User: The surface this 93-residue minibinder covers is mostly helical, a patch of hydrophobic side chains bordered by charged ones. It belongs to an HTH arsR-type domain-containing protein from a Candidatus Bathyarchaeota archaeon.

Target: MNEDLLIKALASPGRLKILRLLFQEKELNISQVGKKVKLPYKSVNQHLKILKKVGFVEEEKIGRIRIFRVKEENKKCEILRKLFET

Starting binder: MELKVEYKGNKLKLTLGNELTVIRKLIPTKDGKYKNKITVKKNGKEYEVDSSEPFPPEDARLQGLFFFVIFMMFSDVDIDNVDDFLKEFKKFQ

The two are predicted to dock like this:
């Protein structure tokens, strides 16, 4: 794992809010994410692409609906879950 | 392996033994917002990153937790030990 890439992925305040939100919810579509974090679609889409790339988030497409959830098989997500629960 | 916590002014420094040091500087910007500047030193390697955008004061708790997330990720800390580290973090909120 490239630690530099991982640090930069988590350095965005807006991106960190989205990650925390996905730990709080089971799964959300991209419209729900944007509404809850109060960010425009373009920003949310860019943040989610980065979170997918580094392995924290996965996307499922059902027709035109894009659903996002935490990638539970990533062991770092267990640590993140614990930290976000406090 | 020993956790040392040191803070002075706008700077928070966490050290784990001789292998890992993580430093956060909280830098005020215009409009009453802040940025993190984070340096990670591990085994002779150094990583630096700033927050990509400023954050308001109400996000400070989450942004402080991000600092601990970075520390925990580089330390390979067992999930069972996370509570001890978070206990130290709460002292500095």
């Amino acid at each position: 794992m490239n630690e530099d890439l991982l640090i930069k992925a988590l350095a965005s305040p807006g991106r960190l809010k989205i990650l925390r939100l996905l730990f709080q919810e089971k799964e959300l579509n991209i419209s729900q994410v944007g509404k809850k974090v109060k960010l425009p679609y373009k920003s949310v889409n860019q943040h989610l692409k980065i979170l997918k790339k580094v392995g924290f988030v996965e996307e499922e497409k059902i027709g035109r609906i894009r659903i996002f959830r935490v990638k539970e098989e990533n062991k770092k997500c267990e640590i993140l879950r614990k930290l976000f629960e406090t | 392996m020993e956790l040392k916590v040191e803070y002075k002014g706008n700077k928070l420094k966490l050290t784990l033994g001789n292998e890992l040091t993580v430093i956060r500087k909280l830098i005020p910007t215009k409009d009453g917002k802040y940025k993190n500047k984070i340096t990670v030193k591990k085994n002779g390697k150094e990583y630096e990153v700033d927050s990509s955008e400023p954050f308001p004061p109400e996000d400070a708790r989450l942004q402080g937790l991000f600092f601990f997330v970075i520390f925990m990720m580089f330390s390979d800390v067992d999930i069972d030990n996370v509570d001890d580290f978070l206990k130290e973090f709460k002292k500095f909120q």

How do they meet?

Advisor: The binder's first helix lies across target Ile7, Leu10, Leu16, Ile79 and Leu83, among others, with support from its fifth strand, second helix and loops. Every structure and change in binding discussed here is a prediction, not a measurement. Each variant is built on and compared with the incumbent, the best design so far.

User: The binder's loop residue Phe55 rests against target Pro13. Is glutamate in place of Phe55 worth pursuing?

Advisor: No, it is predicted to bind worse. No reliable pose emerges, but a charged side chain is probably a poor substitute for an aromatic ring against proline.

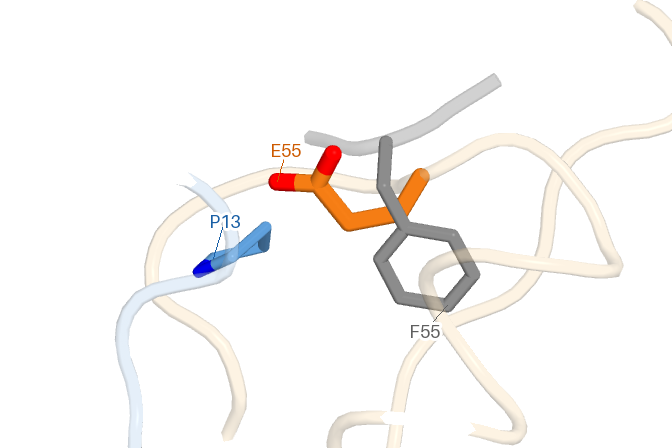
Glutamate in place of Phe55 near target Pro13, with the old side chain gray, the new one orange and the target blue. Here and below, any dashes link polar atoms that lie close in one sampled model; the text counts only contacts that most of the models share.

User: Ile70, in the binder's first helix, touches target Ile7. Could leucine there give a tighter hold?

Advisor: No, the predicted hold stays similar. The pose is uncertain, though the two side chains' similar size and hydrophobicity may explain the tie.

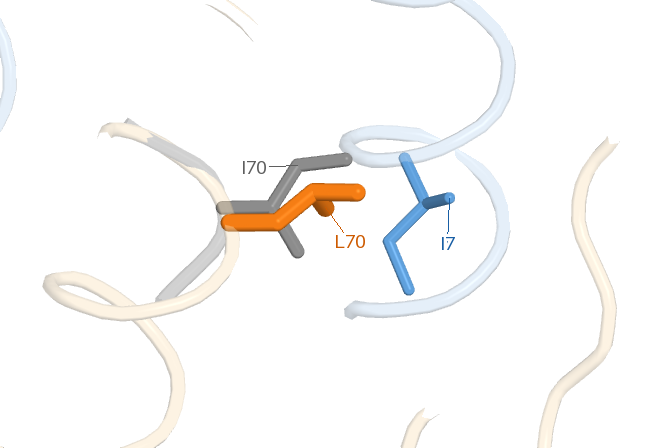
Leucine in place of Ile70, with target Ile7.

User: Val49, on the binder's fifth strand, meets target Ile7 and Ala11. Describe the effect of tryptophan there.

Advisor: None, as predicted. Tryptophan keeps target Ile7 and hydrogen-bonds to target Asp4, but gives up Ala11, while binder Tyr47 loses Ile7. Gains and losses may cancel.

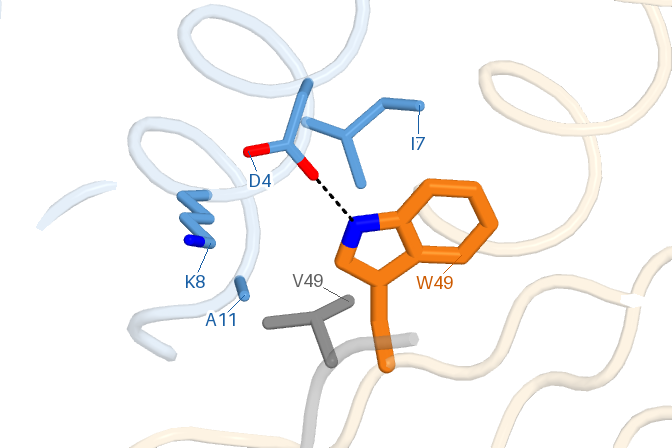
Tryptophan in place of Val49, with target Asp4, Ile7, Lys8 and Ala11.

User: Met72, in the binder's first helix, contacts target Ile79. Is tryptophan in place of Met72 worth pursuing?

Advisor: Not for binding, which is predicted to be unchanged. The ring touches target Ile79 and Lys76, but binder Met73 loses Lys76, so the contact seems merely to change hands.

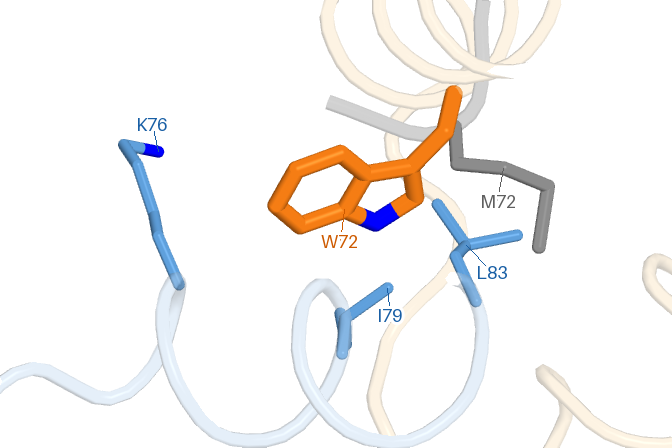
Tryptophan in place of Met72, with target Lys76, Ile79 and Leu83.

User: Could isoleucine in place of that same Met72 tighten the hold?

Advisor: Yes, a tighter hold is predicted, and this becomes the incumbent. Ile72 nestles against target Ile79, Leu80 and Leu83, and its backbone hydrogen-bonds to target Lys76. A compact, branched side chain probably fits this hydrophobic patch better than methionine or tryptophan.

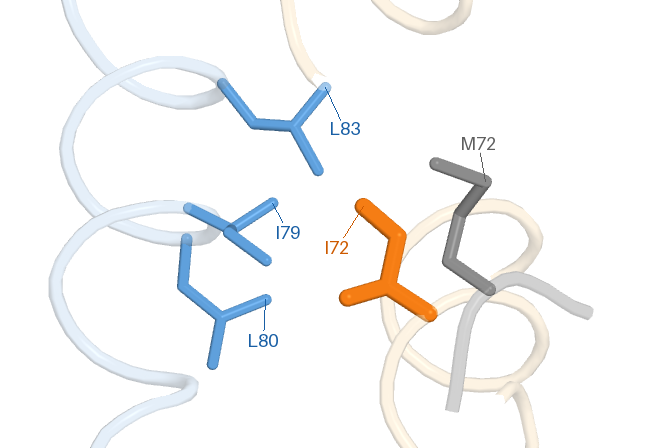
Isoleucine in place of Met72, with target Ile79, Leu80 and Leu83.

User: Asp59, in the binder's first helix, forms a salt bridge with target Lys17. What does isoleucine there do to binding?

Advisor: Decline, and a large one by prediction. Without a dependable pose, I can only infer that a hydrophobic side chain suits this spot beside a lysine poorly.

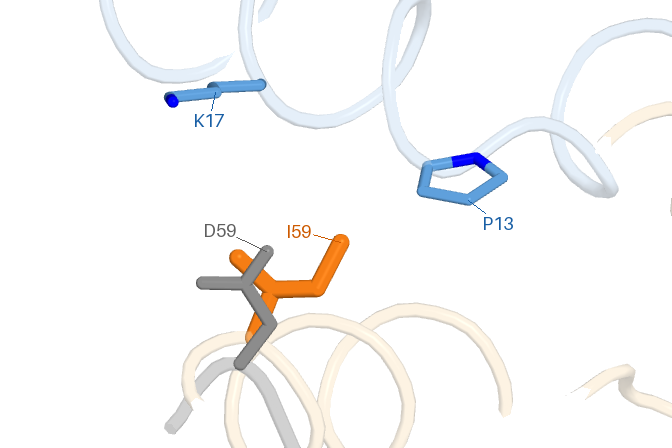
Isoleucine in place of Asp59, with target Pro13 and Lys17.

User: Tyr47, on the binder's fifth strand, touches target Glu3 and Ile7 and hydrogen-bonds to the former. Is histidine there worth pursuing?

Advisor: Not for binding; the prediction is about the same. Histidine stays on target Ile7 and hydrogen-bonds to target Asp4 instead, apparently an even trade between acidic partners.

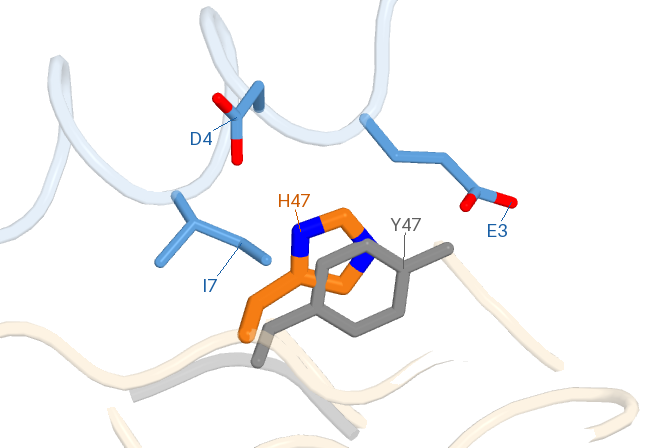
Histidine in place of Tyr47, with target Glu3, Asp4 and Ile7.

User: Asn36, on the binder's fourth strand, has no lasting target contact. Could valine in place of Asn36 tighten the hold?

Advisor: Yes, the modelled hold is tighter, and valine is carried forward. It also stays off the target, but elsewhere binder Val49 reaches target Lys8, binder Phe55 reaches target Leu16, and binder Arg61 hydrogen-bonds to target Thr86. Polar links to target Glu3 disappear, as does the bridge from binder Asp59, so that bridge appears dispensable here. Valine favors strands and may help by settling the fold.

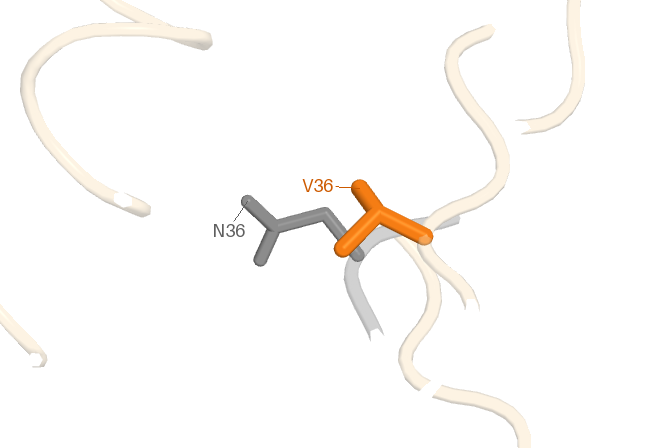
Valine in place of Asn36, with no target residue close enough to draw.

User: Phe74, in the binder's first helix, now covers target Glu3, Leu6 and Ile7. Give me a verdict on valine there.

Advisor: Decline, predicted to be steep. Valine reaches only target Glu3, and neighboring binder Met73 also loses target Leu6. It is probably too short to cover the hydrophobic surface under the ring.

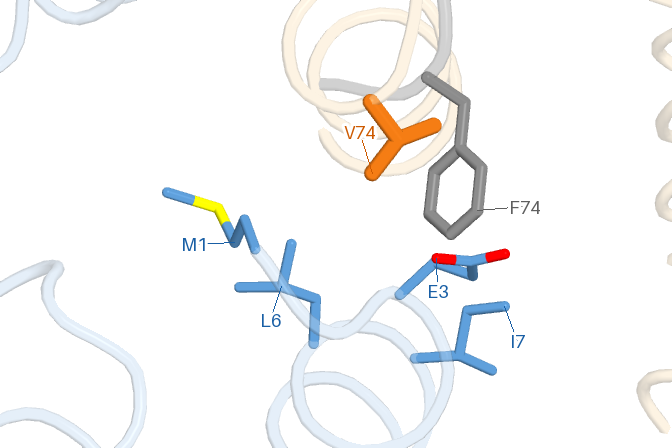
Valine in place of Phe74, with target Met1, Glu3, Leu6 and Ile7.

User: Arg61, in the same helix, hydrogen-bonds to the backbone of target Thr86. Is histidine in place of Arg61 worth pursuing?

Advisor: No, it is predicted to bind far worse. Histidine bonds to target Arg20 instead, and binder Asp59 regains its salt bridge. Losing arginine's reach to the end of the target chain may matter, but the contacts hardly explain so large a drop.

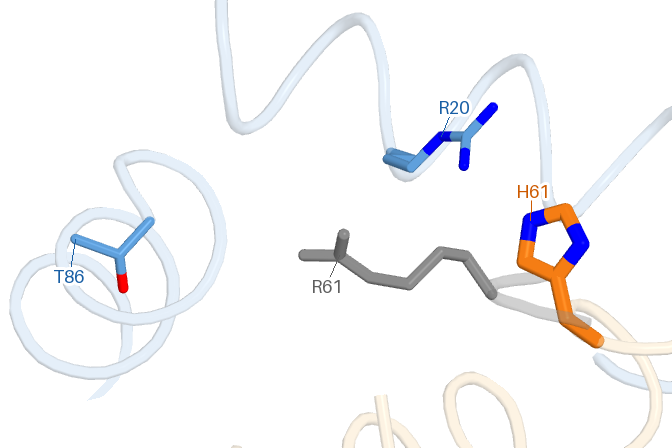
Histidine in place of Arg61, with target Arg20 and Thr86.

User: Phe68, also in the binder's first helix, leans on target Leu83. Could leucine there give a tighter hold?

Advisor: No, a much looser one is expected. Leucine still touches target Leu83, but binder Val69, Phe74 and Phe89 lose target Leu10, Leu6 and Leu83, respectively. The ring may brace the surrounding interface.

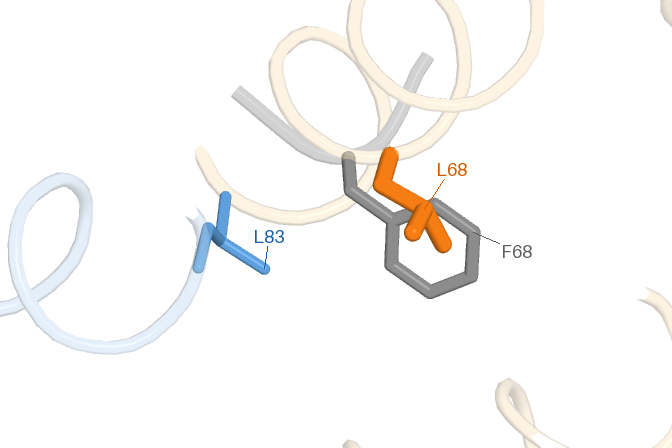
Leucine in place of Phe68, with target Leu83.

User: Take arginine in place of Asp50, glycine in place of Phe66 and leucine in place of Ile70 together. On the binder's fifth strand, Asp50 grazes target Ala11. In its first helix, Phe66 covers target Leu10, Ala11 and Leu16, while Ile70 brushes target Ile7 and Leu10. One word?

Advisor: Improvement, by prediction, so all three join the incumbent. Arg50 has no steady target contact, Gly66 only skims target Leu10 and Leu16, and Leu70 sits against target Leu6, Ile7 and Leu10. The pose shifts, bringing binder Ile38 onto target Ile7 and Ala11, while binder Arg61 loses its hydrogen bond. Removing the ring may let the binder reseat, but no single replacement can take the credit, and leucine alone makes no clear difference in the starting design.

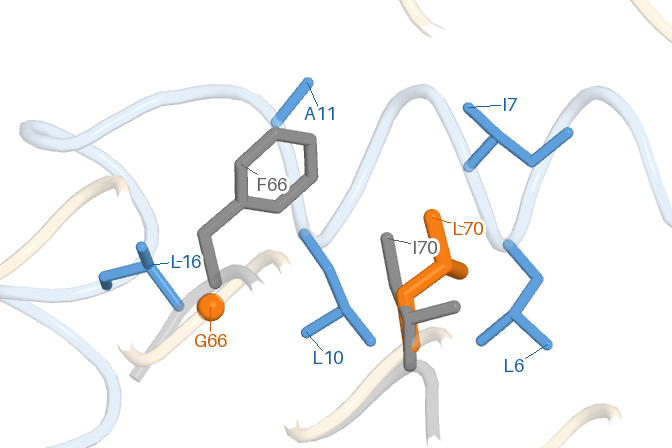
Glycine in place of Phe66 and leucine in place of Ile70, with target Leu6, Ile7, Leu10, Ala11 and Leu16.

User: Gln63, in the binder's first helix, touches target Pro13. Is methionine there worth pursuing?

Advisor: No, computed binding is far worse. Methionine touches more of the target, spanning Ala11, Ser12, Pro13 and Leu16, so its contacts do not explain the loss. Glutamine's polar amide may suit the nearby target backbone better.

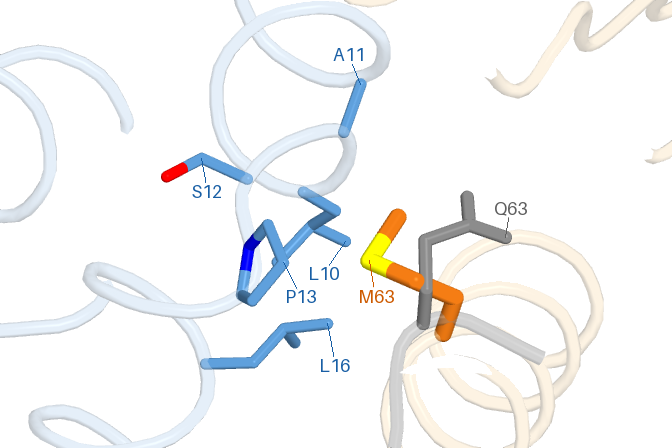
Methionine in place of Gln63, with target Leu10, Ala11, Ser12, Pro13 and Leu16.

User: The binder's Ile79, in a loop, meets the target's Glu78, Ile79 and Lys82. Could leucine there tighten the hold?

Advisor: No, the predicted hold is far looser. Leucine keeps target Glu78 and Ile79 but trades packing against target Lys82 for a backbone hydrogen bond. Isoleucine's branching may shape the loop, although such modest contact changes leave the cause unclear.

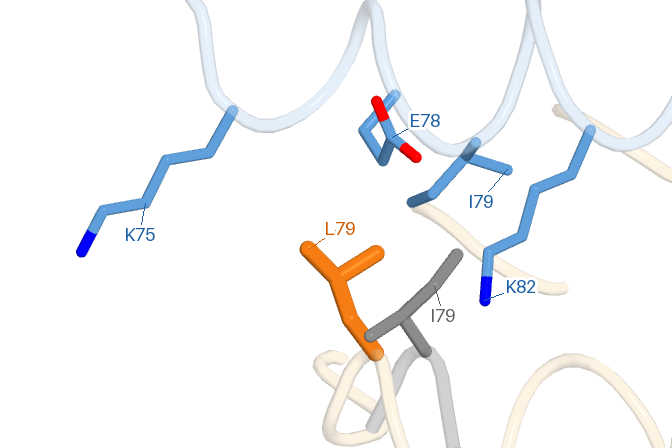
Leucine in place of binder Ile79, with target Lys75, Glu78, Ile79 and Lys82.

User: Val69, in the binder's first helix, presses on target Leu10, Leu80 and Leu83. Sum up alanine in place of Val69.

Advisor: Improvement is the prediction, and alanine is kept. It makes only glancing contact with those leucines and target Ile79. A smaller side chain may relieve crowding where the helices meet.

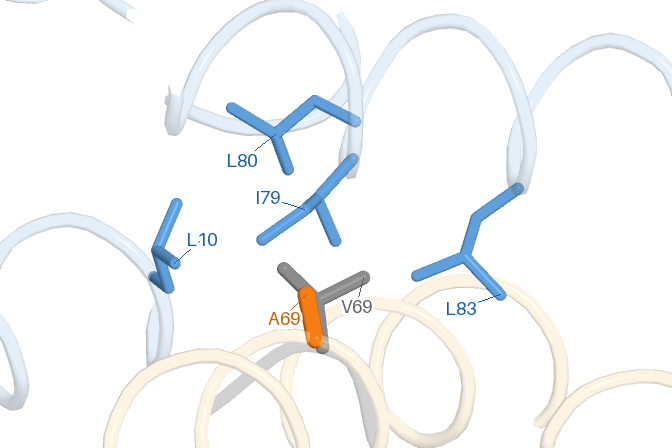
Alanine in place of Val69, with target Leu10, Ile79, Leu80 and Leu83.

User: The binder's loop residue Ser52 no longer contacts the target consistently. Is lysine there worth pursuing?

Advisor: Not for binding, which is unchanged as modelled. Lysine finds no steady partner either, probably explaining why the added charge matters little.

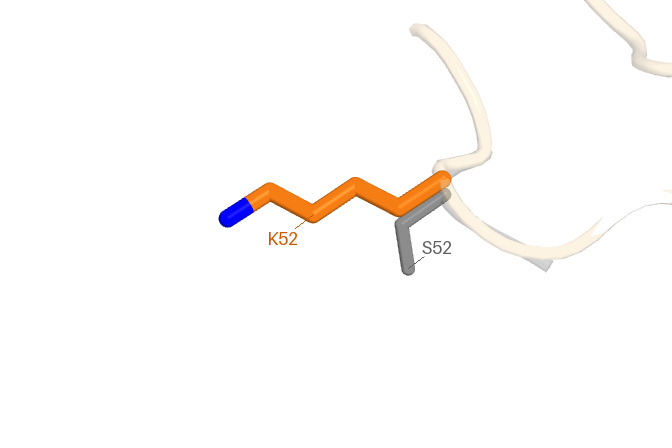
Lysine in place of Ser52, with no target residue near enough to show.

User: Leu86, in the binder's second helix, rests on target Leu83. Could lysine in place of Leu86 give a tighter hold?

Advisor: No, the expected hold stays similar. Lysine keeps that contact and hydrogen-bonds to the backbone of target Lys82. Its long hydrocarbon stem plausibly stands in for leucine.

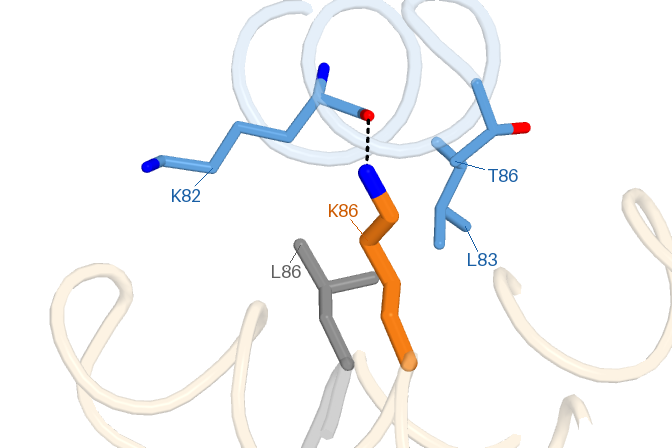
Lysine in place of Leu86, with target Lys82, Leu83 and Thr86.

User: Phe67, in the binder's first helix, just grazes target Leu10. What is the consequence of isoleucine there?

Advisor: Improvement in predicted binding, making this the incumbent. Ile67 has no steady target contact, but binder Gln63 gains a hydrogen bond to the backbone of target Ala11. The effect is probably indirect, through packing within the binder.

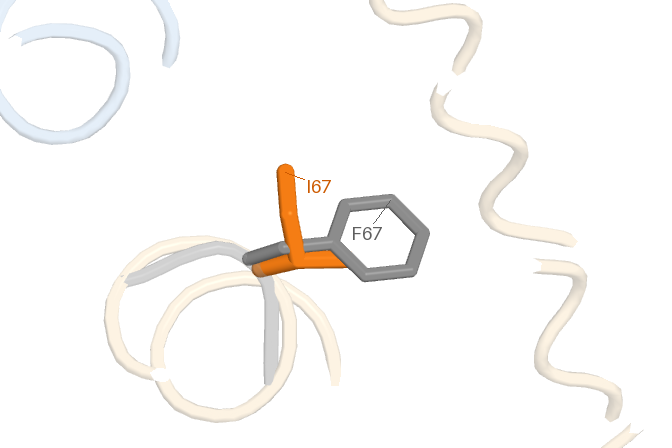
Isoleucine in place of Phe67, with no target residue within drawing range.

User: Leu65, in that same helix, touches target Leu83 and Phe84. Is isoleucine in place of Leu65 worth pursuing?

Advisor: Not for binding; the prediction is essentially level, so leucine stays. Isoleucine keeps only target Phe84, while binder Gln93 gains a hydrogen bond to the backbone of target Thr86, perhaps compensating.

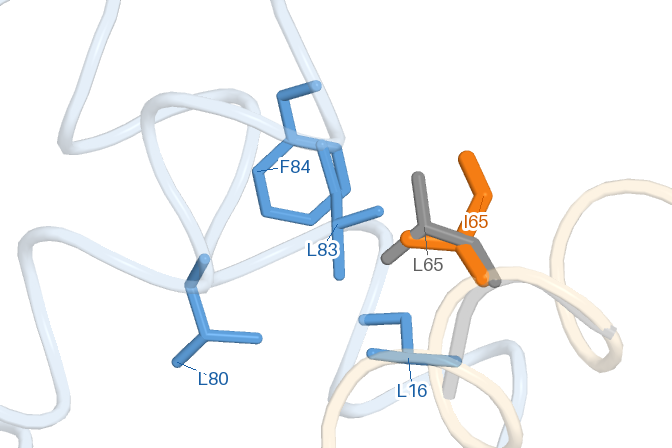
Isoleucine in place of Leu65, with target Leu16, Leu80, Leu83 and Phe84.

User: Which design comes out best overall?

Advisor: The one carrying Val36, Arg50, Gly66, Ile67, Ala69, Leu70 and Ile72. It is predicted to bind far better than the starting design, with a confidently modelled interface.

Final binder: MELKVEYKGNKLKLTLGNELTVIRKLIPTKDGKYKVKITVKKNGKEYEVRSSEPFPPEDARLQGLGIFALFIMFSDVDIDNVDDFLKEFKKFQ

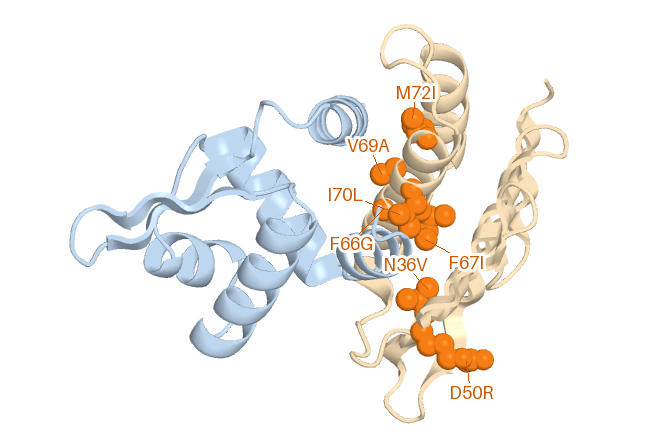
The whole final complex, with the target pale blue, the binder pale orange and side chains that differ from the start as orange spheres.

User: What does this target want from a binder?

Advisor: The predictions favor a hydrophobic face of the right shape. Binder Leu70, Met73 and Phe74 together cover target Leu6, Ile7 and Leu10, while binder Leu65, Phe68 and Ile72 cover target Ile79, Leu83 and Phe84. On the binder, they favor aromatic rings at 68 and 74, isoleucine at 72 and 79, and a small residue at 69. Glycine at 66 is supported only alongside Arg50 and Leu70. Away from direct contact, they favor the branched Val36 and Ile67.

At the rim, the predictions favor keeping binder Phe55 on target Pro13, binder Asp59 near target Lys17, binder Gln63 beside target Ala11, and arginine at binder position 61, even though its hydrogen bond does not persist. Binder positions 47, 49, 52, 65 and 86 tolerate the replacements tried, without predicted gain.

They argue against shrinking the binder's rings at 68 and 74, putting an acid at 55, making 59 or 63 hydrophobic, or assuming leucine can stand in for isoleucine at 79. Nor do they reward extra contact for its own sake: at binder position 63 methionine touches more and is predicted to bind far worse, while at 69 alanine touches less and is predicted to bind better.